A nanobody against a helical surface of GntX

The surface covered by the binder was a patch of helices and adjoining loops, with both hydrophobic and polar side chains, on the DNA utilization protein GntX from Candidatus Ornithobacterium hominis. Every structure and binding outcome described here was computed rather than measured.

The target sequence was: MQRLLDIIIPSRCLHCSRILPTHQHLCISCLHQLPYTHWEFHRPNQIHENFSSLKNFLGGNALLFYTHGNATYKLLHANKYYNQPQVGKFLAQLSFYKLHEIDFEAVIPIPSHSNTLKSRGYNQTHLIAESIANEFNVPVYKSCLKRIKQSSSQTKKNRKQRLSVSAENFICQQKISEKKVLFIDDVITTGGTLKACIQSFLEKNDTSFYIFCLAQAN

The starting nanobody was: QVQLVESGGGLAQAGGSLRLSCAASGRMYSSMEYAWFRQPPGKEREFVAAGLFLLGFIYYADSVKGRFTISRDNAKNTVYLQMNSLKPEDTAVYYCAATPFNPGPFPGGVKYWGQGTQVTVSS

This is the structural model for those sequences.
């Protein structure tokens, strides 16, 4: 059923602004012109470069390249993405063709950045993971990984410790029974935060894993 | 390893309606793009309609816009072509087609074809 807002304010392509049918986010032309990575999970790519040293790593992939001002930027970091949870679902659905390359038994979203929770009251990475889990009929473990807060006084007191191996602290709260999992994040750069999360998981779990991100940044 | 079987063809009068069905079996993905093509007598096969239903993309040839509707029933793995306001020019063998969605730089052609169903529209 068409919503009243769609009648009053028609949907527009997030890239070229042409008027679209209800519930579309991109026109077909812009869909085909997105900056896809064209990566494969089992072939070398930037995620392999950053994660191949981790125990039980099986492969990694990203849907899009992210650069400031490009189409991916407009989809992910415009107010529309953070105010429109349907955009996250759309990007997850667009990624399904890549995810059919692999076999996984559960989905684990990386803990969200605090600014995302503050602006929306929800975790967009959780919503993406849920969309994937529903499609592939596997469970999602939303509470498996958690950030550990550092006090500002502790941070200042241990300046030399801030230069140590891990810049961010995470704890895995759960031991799972699945043998292969898919870790989900929205945007990855070098993957330092993601690596710390996965290392904390591997301390409790002897599980093989894939990594998937909606976007790879420079 | 996808098989497509069309049905619902036959004889119709101009101005009438027909509904074609395409039953899909085998290894299906939710991200499949489905299409209908037709081959009029003595002419090359031509595009009619296509749907990437997962993402909500549907498009039609100009000659059928407003008269034909492509749709899908996920529960039955079946794609439909509702043909209204039929014209004698719609007479053709209608083919169902499917290909996995892939936005790569070298998109392939149609991967899977059905055997076709005859539609004949009399004056």
């Amino acid at each position: 059923m068409q919503r009243l807002l769609d009648i009053i304010i028609p949907s527009r392509c997030l890239h070229c602004s042409r008027i679209l049918p209800t519930h579309q986010h991109l026109c077909i032309s812009c869909l085909h012109q997105l900056p896809y990575t064209h990566w494969e999970f089992h072939r070398p790519n930037q995620i392999h470069e950053n994660f191949s040293s981790l125990k039980n790593f099986l492969g990694g992939n990203a849907l899009l390249f992210y650069t400031h001002g490009n189409a991916t930027y407009k989809l992910l970091h415009a107010n529309k993405y953070y105010n429109q949870p349907q955009v996250g679902k759309f990007l997850a659905q667009l990624s399904f063709y890549k995810l059919h390359e692999i076999d996984f038994e559960a989905v684990i979203p990386i803990p969200s950045h605090s600014n995302t929770l503050k602006s929306r009251g929800y975790n967009q990475t959780h919503l993406i993971a849920e969309s994937i889990a529903n499609e592939f009929n596997v469970p999602v473990y939303k509470s498996c990984l958690k950030r550990i807060k550092q006090s500002s006084s502790q941070t200042k007191k241990n300046r030399k410790q801030r230069l140590s191996v891990s810049a961010e602290n995470f704890i895995c709260q759960q031991k799972i029974s699945e043998k292969k999992v898919l870790f989900i994040d929205d945007v990855i750069t070098t993957g330092g935060t993601l690596k710390a999360c996965i290392q904390s998981f591997l301390e409790k779990n002897d599980t093989s894993f894939y990594i998937f991100c909606l976007a790879q940044a420079n | 390893q996808v098989q497509l079987v069309e049905s619902g063809g036959g004889l119709a009068q101009a101005g009438g309606s027909l509904r074609l069905s395409c039953a899909a079996s085998g290894r299906m993905y939710s991200s499949m793009e489905y299409a209908w093509f037709r081959q009029p007598p003595g002419k090359e096969r031509e595009f009619v309609a296509a749907g990437l239903f997962l993402l909500g993309f549907i498009y039609y040839a100009d000659s059928v816009k407003g008269r034909f509707t492509i749709s899908r029933d996920n529960a039955k793995n079946t794609v439909y072509l509702q043909m209204n306001s039929l014209k004698p020019e719609d007479t053709a063998v209608y083919y169902c087609a499917a290909t996995p969605f892939n936005p790569g730089p070298f998109p392939g052609g149609v991967k899977y074809w059905g055997q076709g169903t005859q539609v004949t529209v009399s004056s």

Residues were numbered sequentially along each chain, not by an antibody scheme. In the starting model, CDR1 met the target's H100 and E135, CDR2 covered Q24 to L31 and F90 to F96, and CDR3 reached L31, Y36, H38, L94 and Y97. Each mutant carried swaps in the nanobody and was compared with the incumbent, the best design up to that point.

The first mutant combined L to R at position 55, G to Y at 56 and F to V at 57, and the model suggested that it greatly hindered recognition. It could not be placed reliably on the target. Previously, L55 had rested on the target's F90, Q93 and L94, the G56 backbone had hydrogen-bonded to Q24, and F57 had covered Q24, L26, C27, I28 and L31. Adding charge and removing a ring probably suited this oily patch poorly.

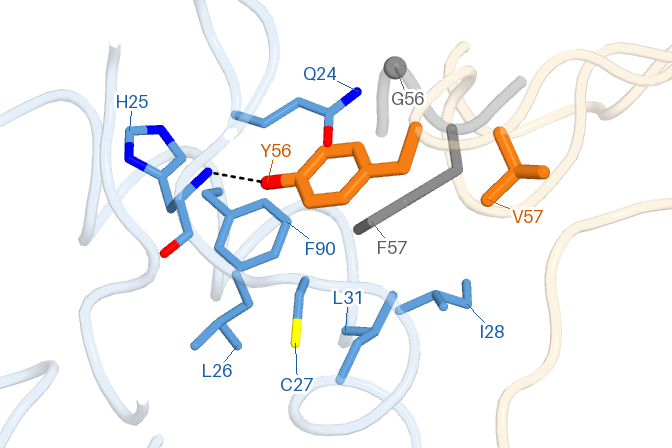
F to V at 57 and G to Y at 56 near target Q24, L26, I28 and L31, with old side chains gray, new ones orange and target residues blue. The close-ups each come from a single predicted structure, whose polar contacts are dashed; a bond that most other predictions lack is treated as absent in the text.

Relative to the incumbent, Y to F at position 34, F to Y at 57 and N to D at 102 made the predicted interaction stronger. Y57 stayed against the target's Q24, I28 and L31 and gained a hydrogen bond to the L26 backbone. Position 34 still had no consistent contact, and 102 still only grazed the target's Y97. The new hydroxyl was thus the likeliest cause, though it was not tested alone. This mutant became the incumbent.

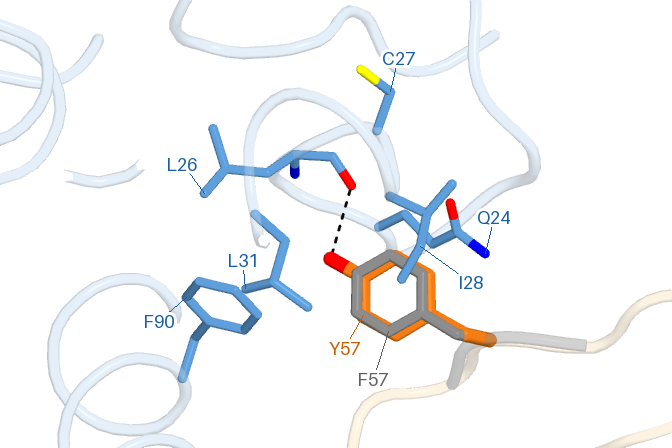
F to Y at 57 beside target Q24, L26, I28 and L31.

After G to N at position 56, Y to I at 57 and P to F at 103, modelled binding moved sharply downward. No dependable pose emerged. Isoleucine offered neither the ring nor the hydroxyl of Y57, while P103 had lain against the target's Y36 and Y97. Replacing glycine and proline may also have reshaped both loops.

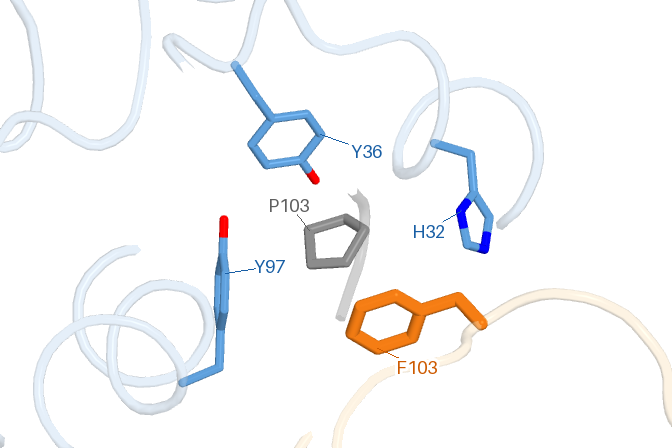
P to F at 103, overlaid on the earlier pose, near target H32, Y36 and Y97.

Predicted binding after Y to V at position 57 and Y to M at 59 was much reduced. The binder's placement was again uncertain. Both tyrosines had touched the target's I28, and the aliphatic replacements presumably could not match their broad faces or the hydrogen bond from Y57.

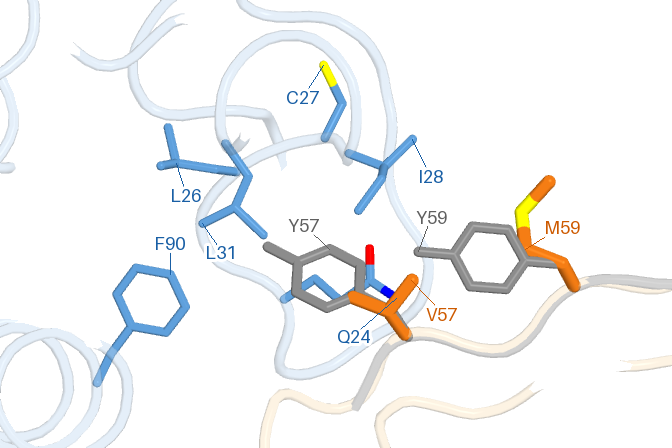
Y to V at 57 and Y to M at 59, overlaid on the earlier pose, near target L26, I28 and L31.

With R to N at position 27, Y to N at 29 and Y to W at 57, computed affinity worsened. W57 lay on the target's L31 and F90, giving up Q24, I28 and the bond to L26. Position 27 lost its faint contact with the target's H100, which N29 still touched. New hydrogen bonds from S30 to H100 and from S31 to the Y97 backbone did not compensate, suggesting that the larger ring fitted less well than tyrosine.

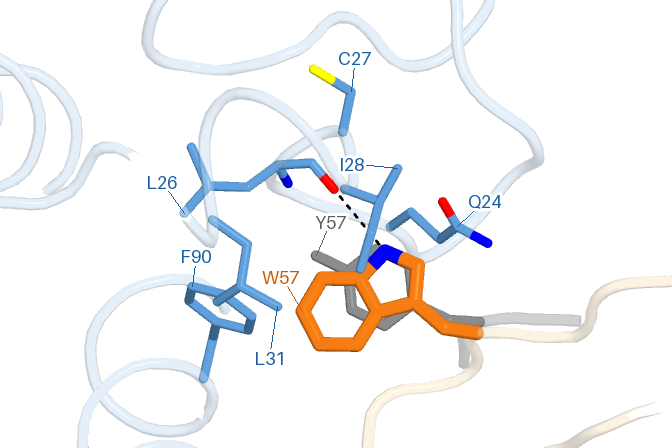
Y to W at 57 among target Q24, L26, I28, L31 and F90.

The model suggested that S to D at position 30 with L to Q at 54 severely hindered recognition. It settled on no convincing complex. S30 had hydrogen-bonded to the target's E135, which an aspartate would be expected to repel, and glutamine put a polar group where L54 had met Q93 and F96.

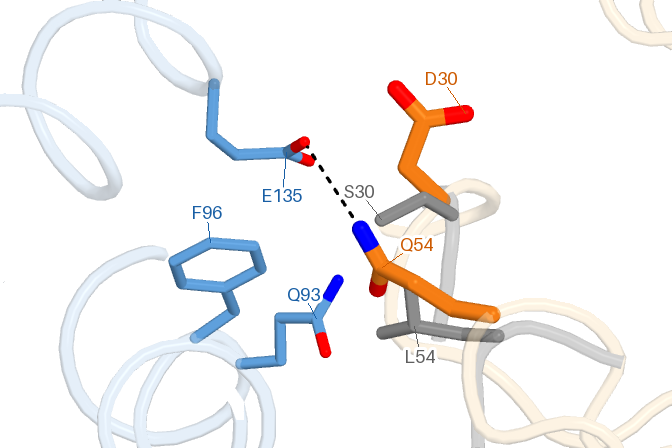
L to Q at 54 and S to D at 30 near target Q93, F96 and E135.

Combining Y to S at position 29, S to L at 31 and L to R at 55 made the predicted interaction far weaker. The pose was unresolved. Y29 had rested on the target's H100 and S31 had only brushed it. As in the first mutant, arginine plausibly brought an unwelcome charge to the target's F90 and L94.

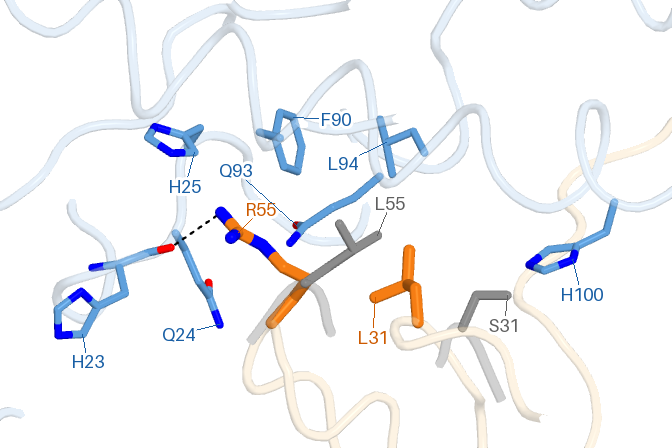
L to R at 55 and S to L at 31 near target F90, Q93, L94 and H100.

Modelled binding fell steeply after L to K at position 55 and G to L at 104. The binder shifted, with K55 keeping the target's F90 and making a backbone hydrogen bond to Q24 but leaving Q93 and L94. Position 104 lost its light touch on H38. Despite new contacts elsewhere, S30 parted from the target's E135, L54 from F96 and F101 from Y97, suggesting that leucine at 55 had helped to seat the whole interface.

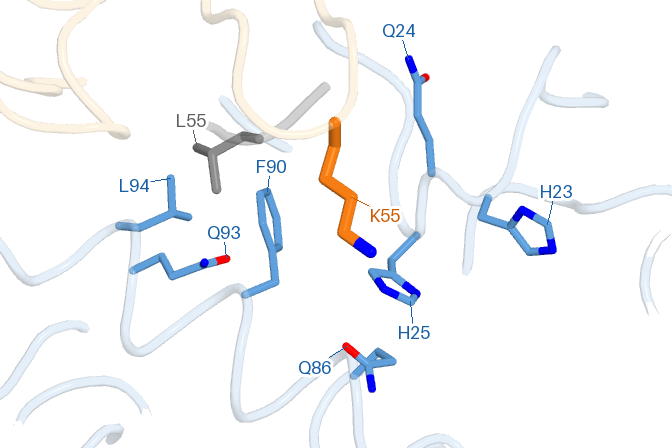
L to K at 55 near target Q24, F90, Q93 and L94.

Predicted binding after S to R at position 31, L to F at 55 and G to A at 104 was greatly reduced. No trustworthy pose was found. Positions 31 and 104 had been marginal contacts, whereas L55 had sat against the target's F90, Q93 and L94. Phenylalanine kept the hydrophobic character, so shape may have mattered too.

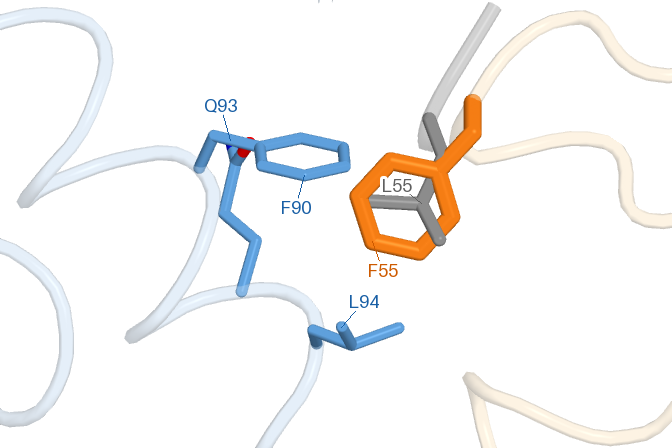
L to F at 55 beside target F90, Q93 and L94.

With L to I at position 54, Y to R at 57 and P to I at 103, computed affinity worsened greatly. The model could not position this mutant with confidence. Arginine replaced the ring lying on the target's I28 and L31 with a flexible, charged chain, a likely mismatch, although the other swaps may have disturbed packing on F96 and Y97.

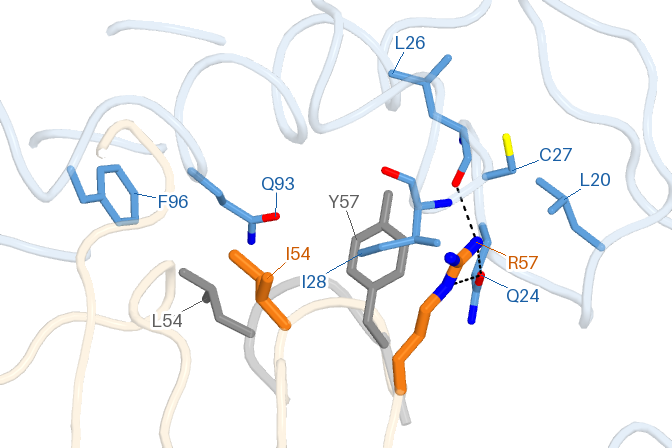
Y to R at 57 and L to I at 54 near target L26, I28, Q93 and F96.

The model suggested that L to G at position 54, L to W at 55 and Y to G at 59 strongly hindered recognition. No reliable arrangement remained. The glycines removed side chains that had met the target's Q93, F96 and I28, and tryptophan may have been too bulky beside F90 and L94.

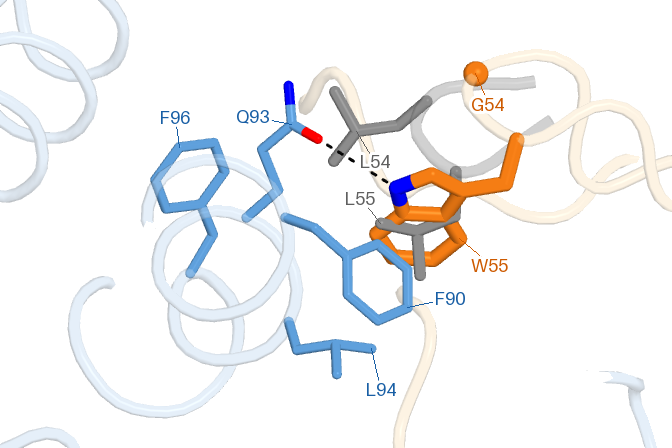
L to W at 55 and L to G at 54 near target F90, Q93, L94 and F96.

Together, Y to L at position 29, L to F at 54 and Y to S at 57 made the predicted interaction much weaker. The binding mode was left undefined. All three positions had touched the target, and serine, despite its hydroxyl, was probably too short to cover I28 and L31 as Y57 had.

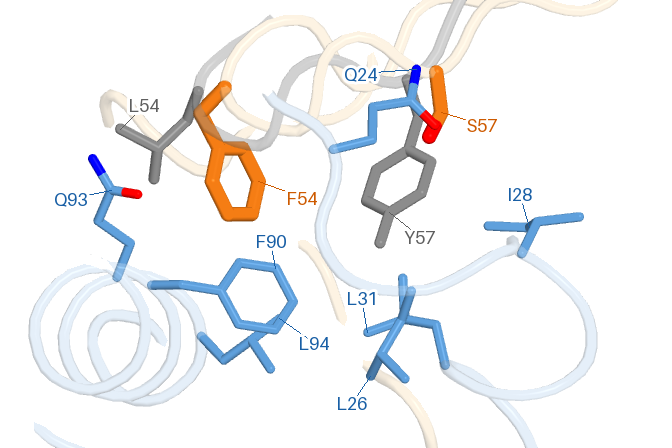
Y to S at 57 and L to F at 54 near target L26, I28, L31 and Q93.

After L to G at position 55, G to T at 104 and P to Y at 105, modelled binding dropped a long way. The pose moved, and G55 kept none of the leucine's contacts. T104 now lay on the target's Y36 and H38, while Y105 left H38 and skimmed H32, which the binder's F106 also reached. These gains apparently could not replace the packing on F90 and L94.

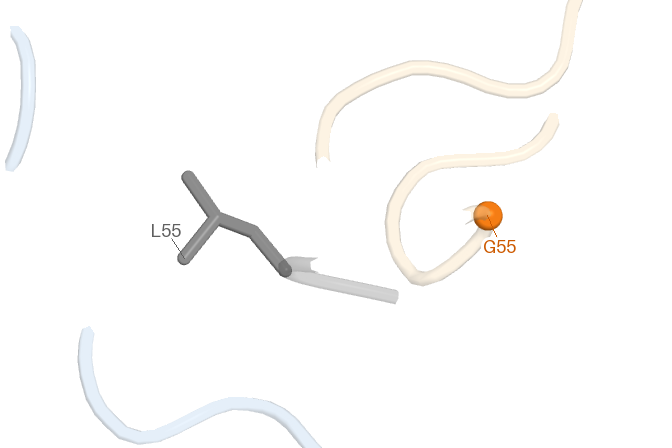
L to G at 55, with the old binder overlaid on the new pose and no target residue near enough to draw.

Predicted binding after F to P at position 101 and P to R at 103 was greatly improved. P101 retained the target's L94 and Y97 but released L31, which the binder's L52 took up. R103 left Y36 and Y97 and only grazed H38, and P105 lost H38. Meanwhile S31 gained a hydrogen bond to the target's Y97 backbone, and E33 one to H32. The compact proline may have let neighbouring loops settle closer, though neither swap was isolated. This mutant became the incumbent.

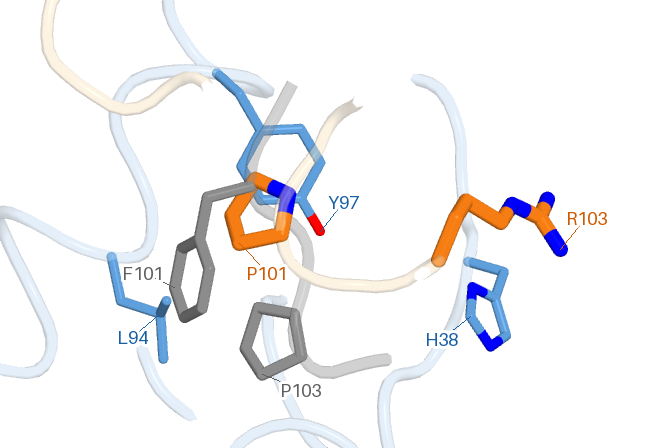
F to P at 101 and P to R at 103 near target H38, L94 and Y97, with the old binder overlaid on the new pose.

With L to I at position 52, L to F at 54 and P to R at 101, computed affinity worsened markedly. I52 hardly reached the target's L31, F54 kept Q93 but lost F96, and R101 left L94 and only brushed Y97. The bond from E33 to the target's H32 also disappeared, as did packing of Y57 on F90 and P105 on H32. The swaps seemed to have loosened a closely fitted hydrophobic centre.

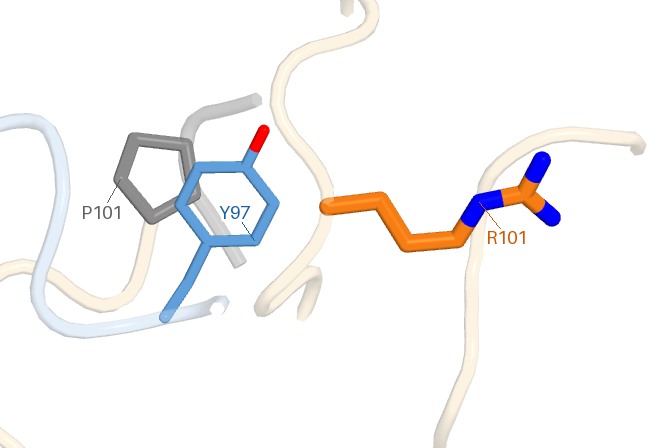
P to R at 101 beside target Y97, with the old binder overlaid on the new pose.

The model suggested that Y to P at position 29, S to V at 31 and P to N at 100 enhanced recognition. P29 kept the target's H100 and added Y97. V31 stayed on F96 and traded the hydrogen bond to the Y97 backbone for packing against that residue, which N100 touched as the proline had. Compact nonpolar side chains plausibly suited this aromatic stretch of helix. This mutant became the incumbent.

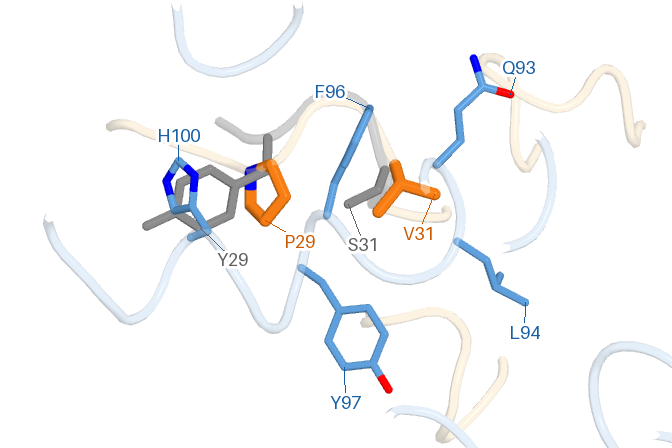
S to V at 31 and Y to P at 29 near target F96, Y97 and H100.

That mutant was the best design overall, with a confidently modelled interface and predicted binding far above that of the start. It carried P29, V31, F34, Y57, N100, P101, D102 and R103 from the three retained mutants.

Its sequence was: QVQLVESGGGLAQAGGSLRLSCAASGRMPSVMEFAWFRQPPGKEREFVAAGLFLLGYIYYADSVKGRFTISRDNAKNTVYLQMNSLKPEDTAVYYCAATNPDRGPFPGGVKYWGQGTQVTVSS

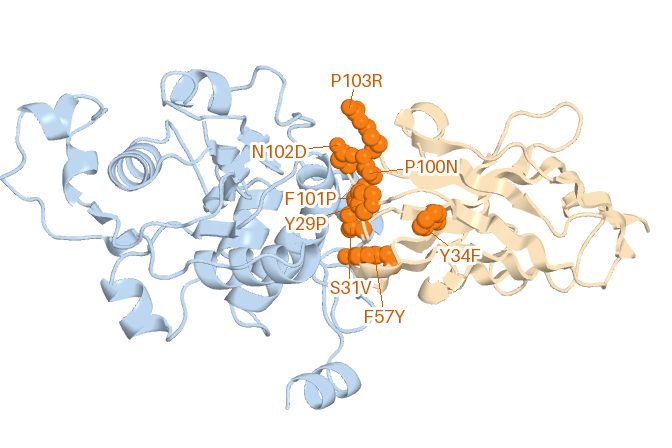
The final complex, with the target pale blue, the binder pale orange and side chains that differ from the start as orange spheres.

The predictions favored a hydrophobic CDR2 at the heart of the interface: leucine at 52 against the target's L31, at 54 against Q93 and F96, and at 55 against F90, Q93 and L94. They also favored G56 beside the target's Q24, tyrosine at 57 covering I28 and L31 while bonding to the L26 backbone, and Y59 on I28 and H32. Around the target's Y97, they favored compact side chains, namely P29, V31 and P101. Polar partners completed the final model, with S30 bonding to the target's E135, E33 to H32, and D102 to H38 and Y97. They disfavored replacing either leucine at 54 or 55, losing the ring or enlarging it at 57, placing an acid at 30, and putting positive charge at 55, 57 or 101. Because every mutant combined swaps, each of these preferences remained an inference.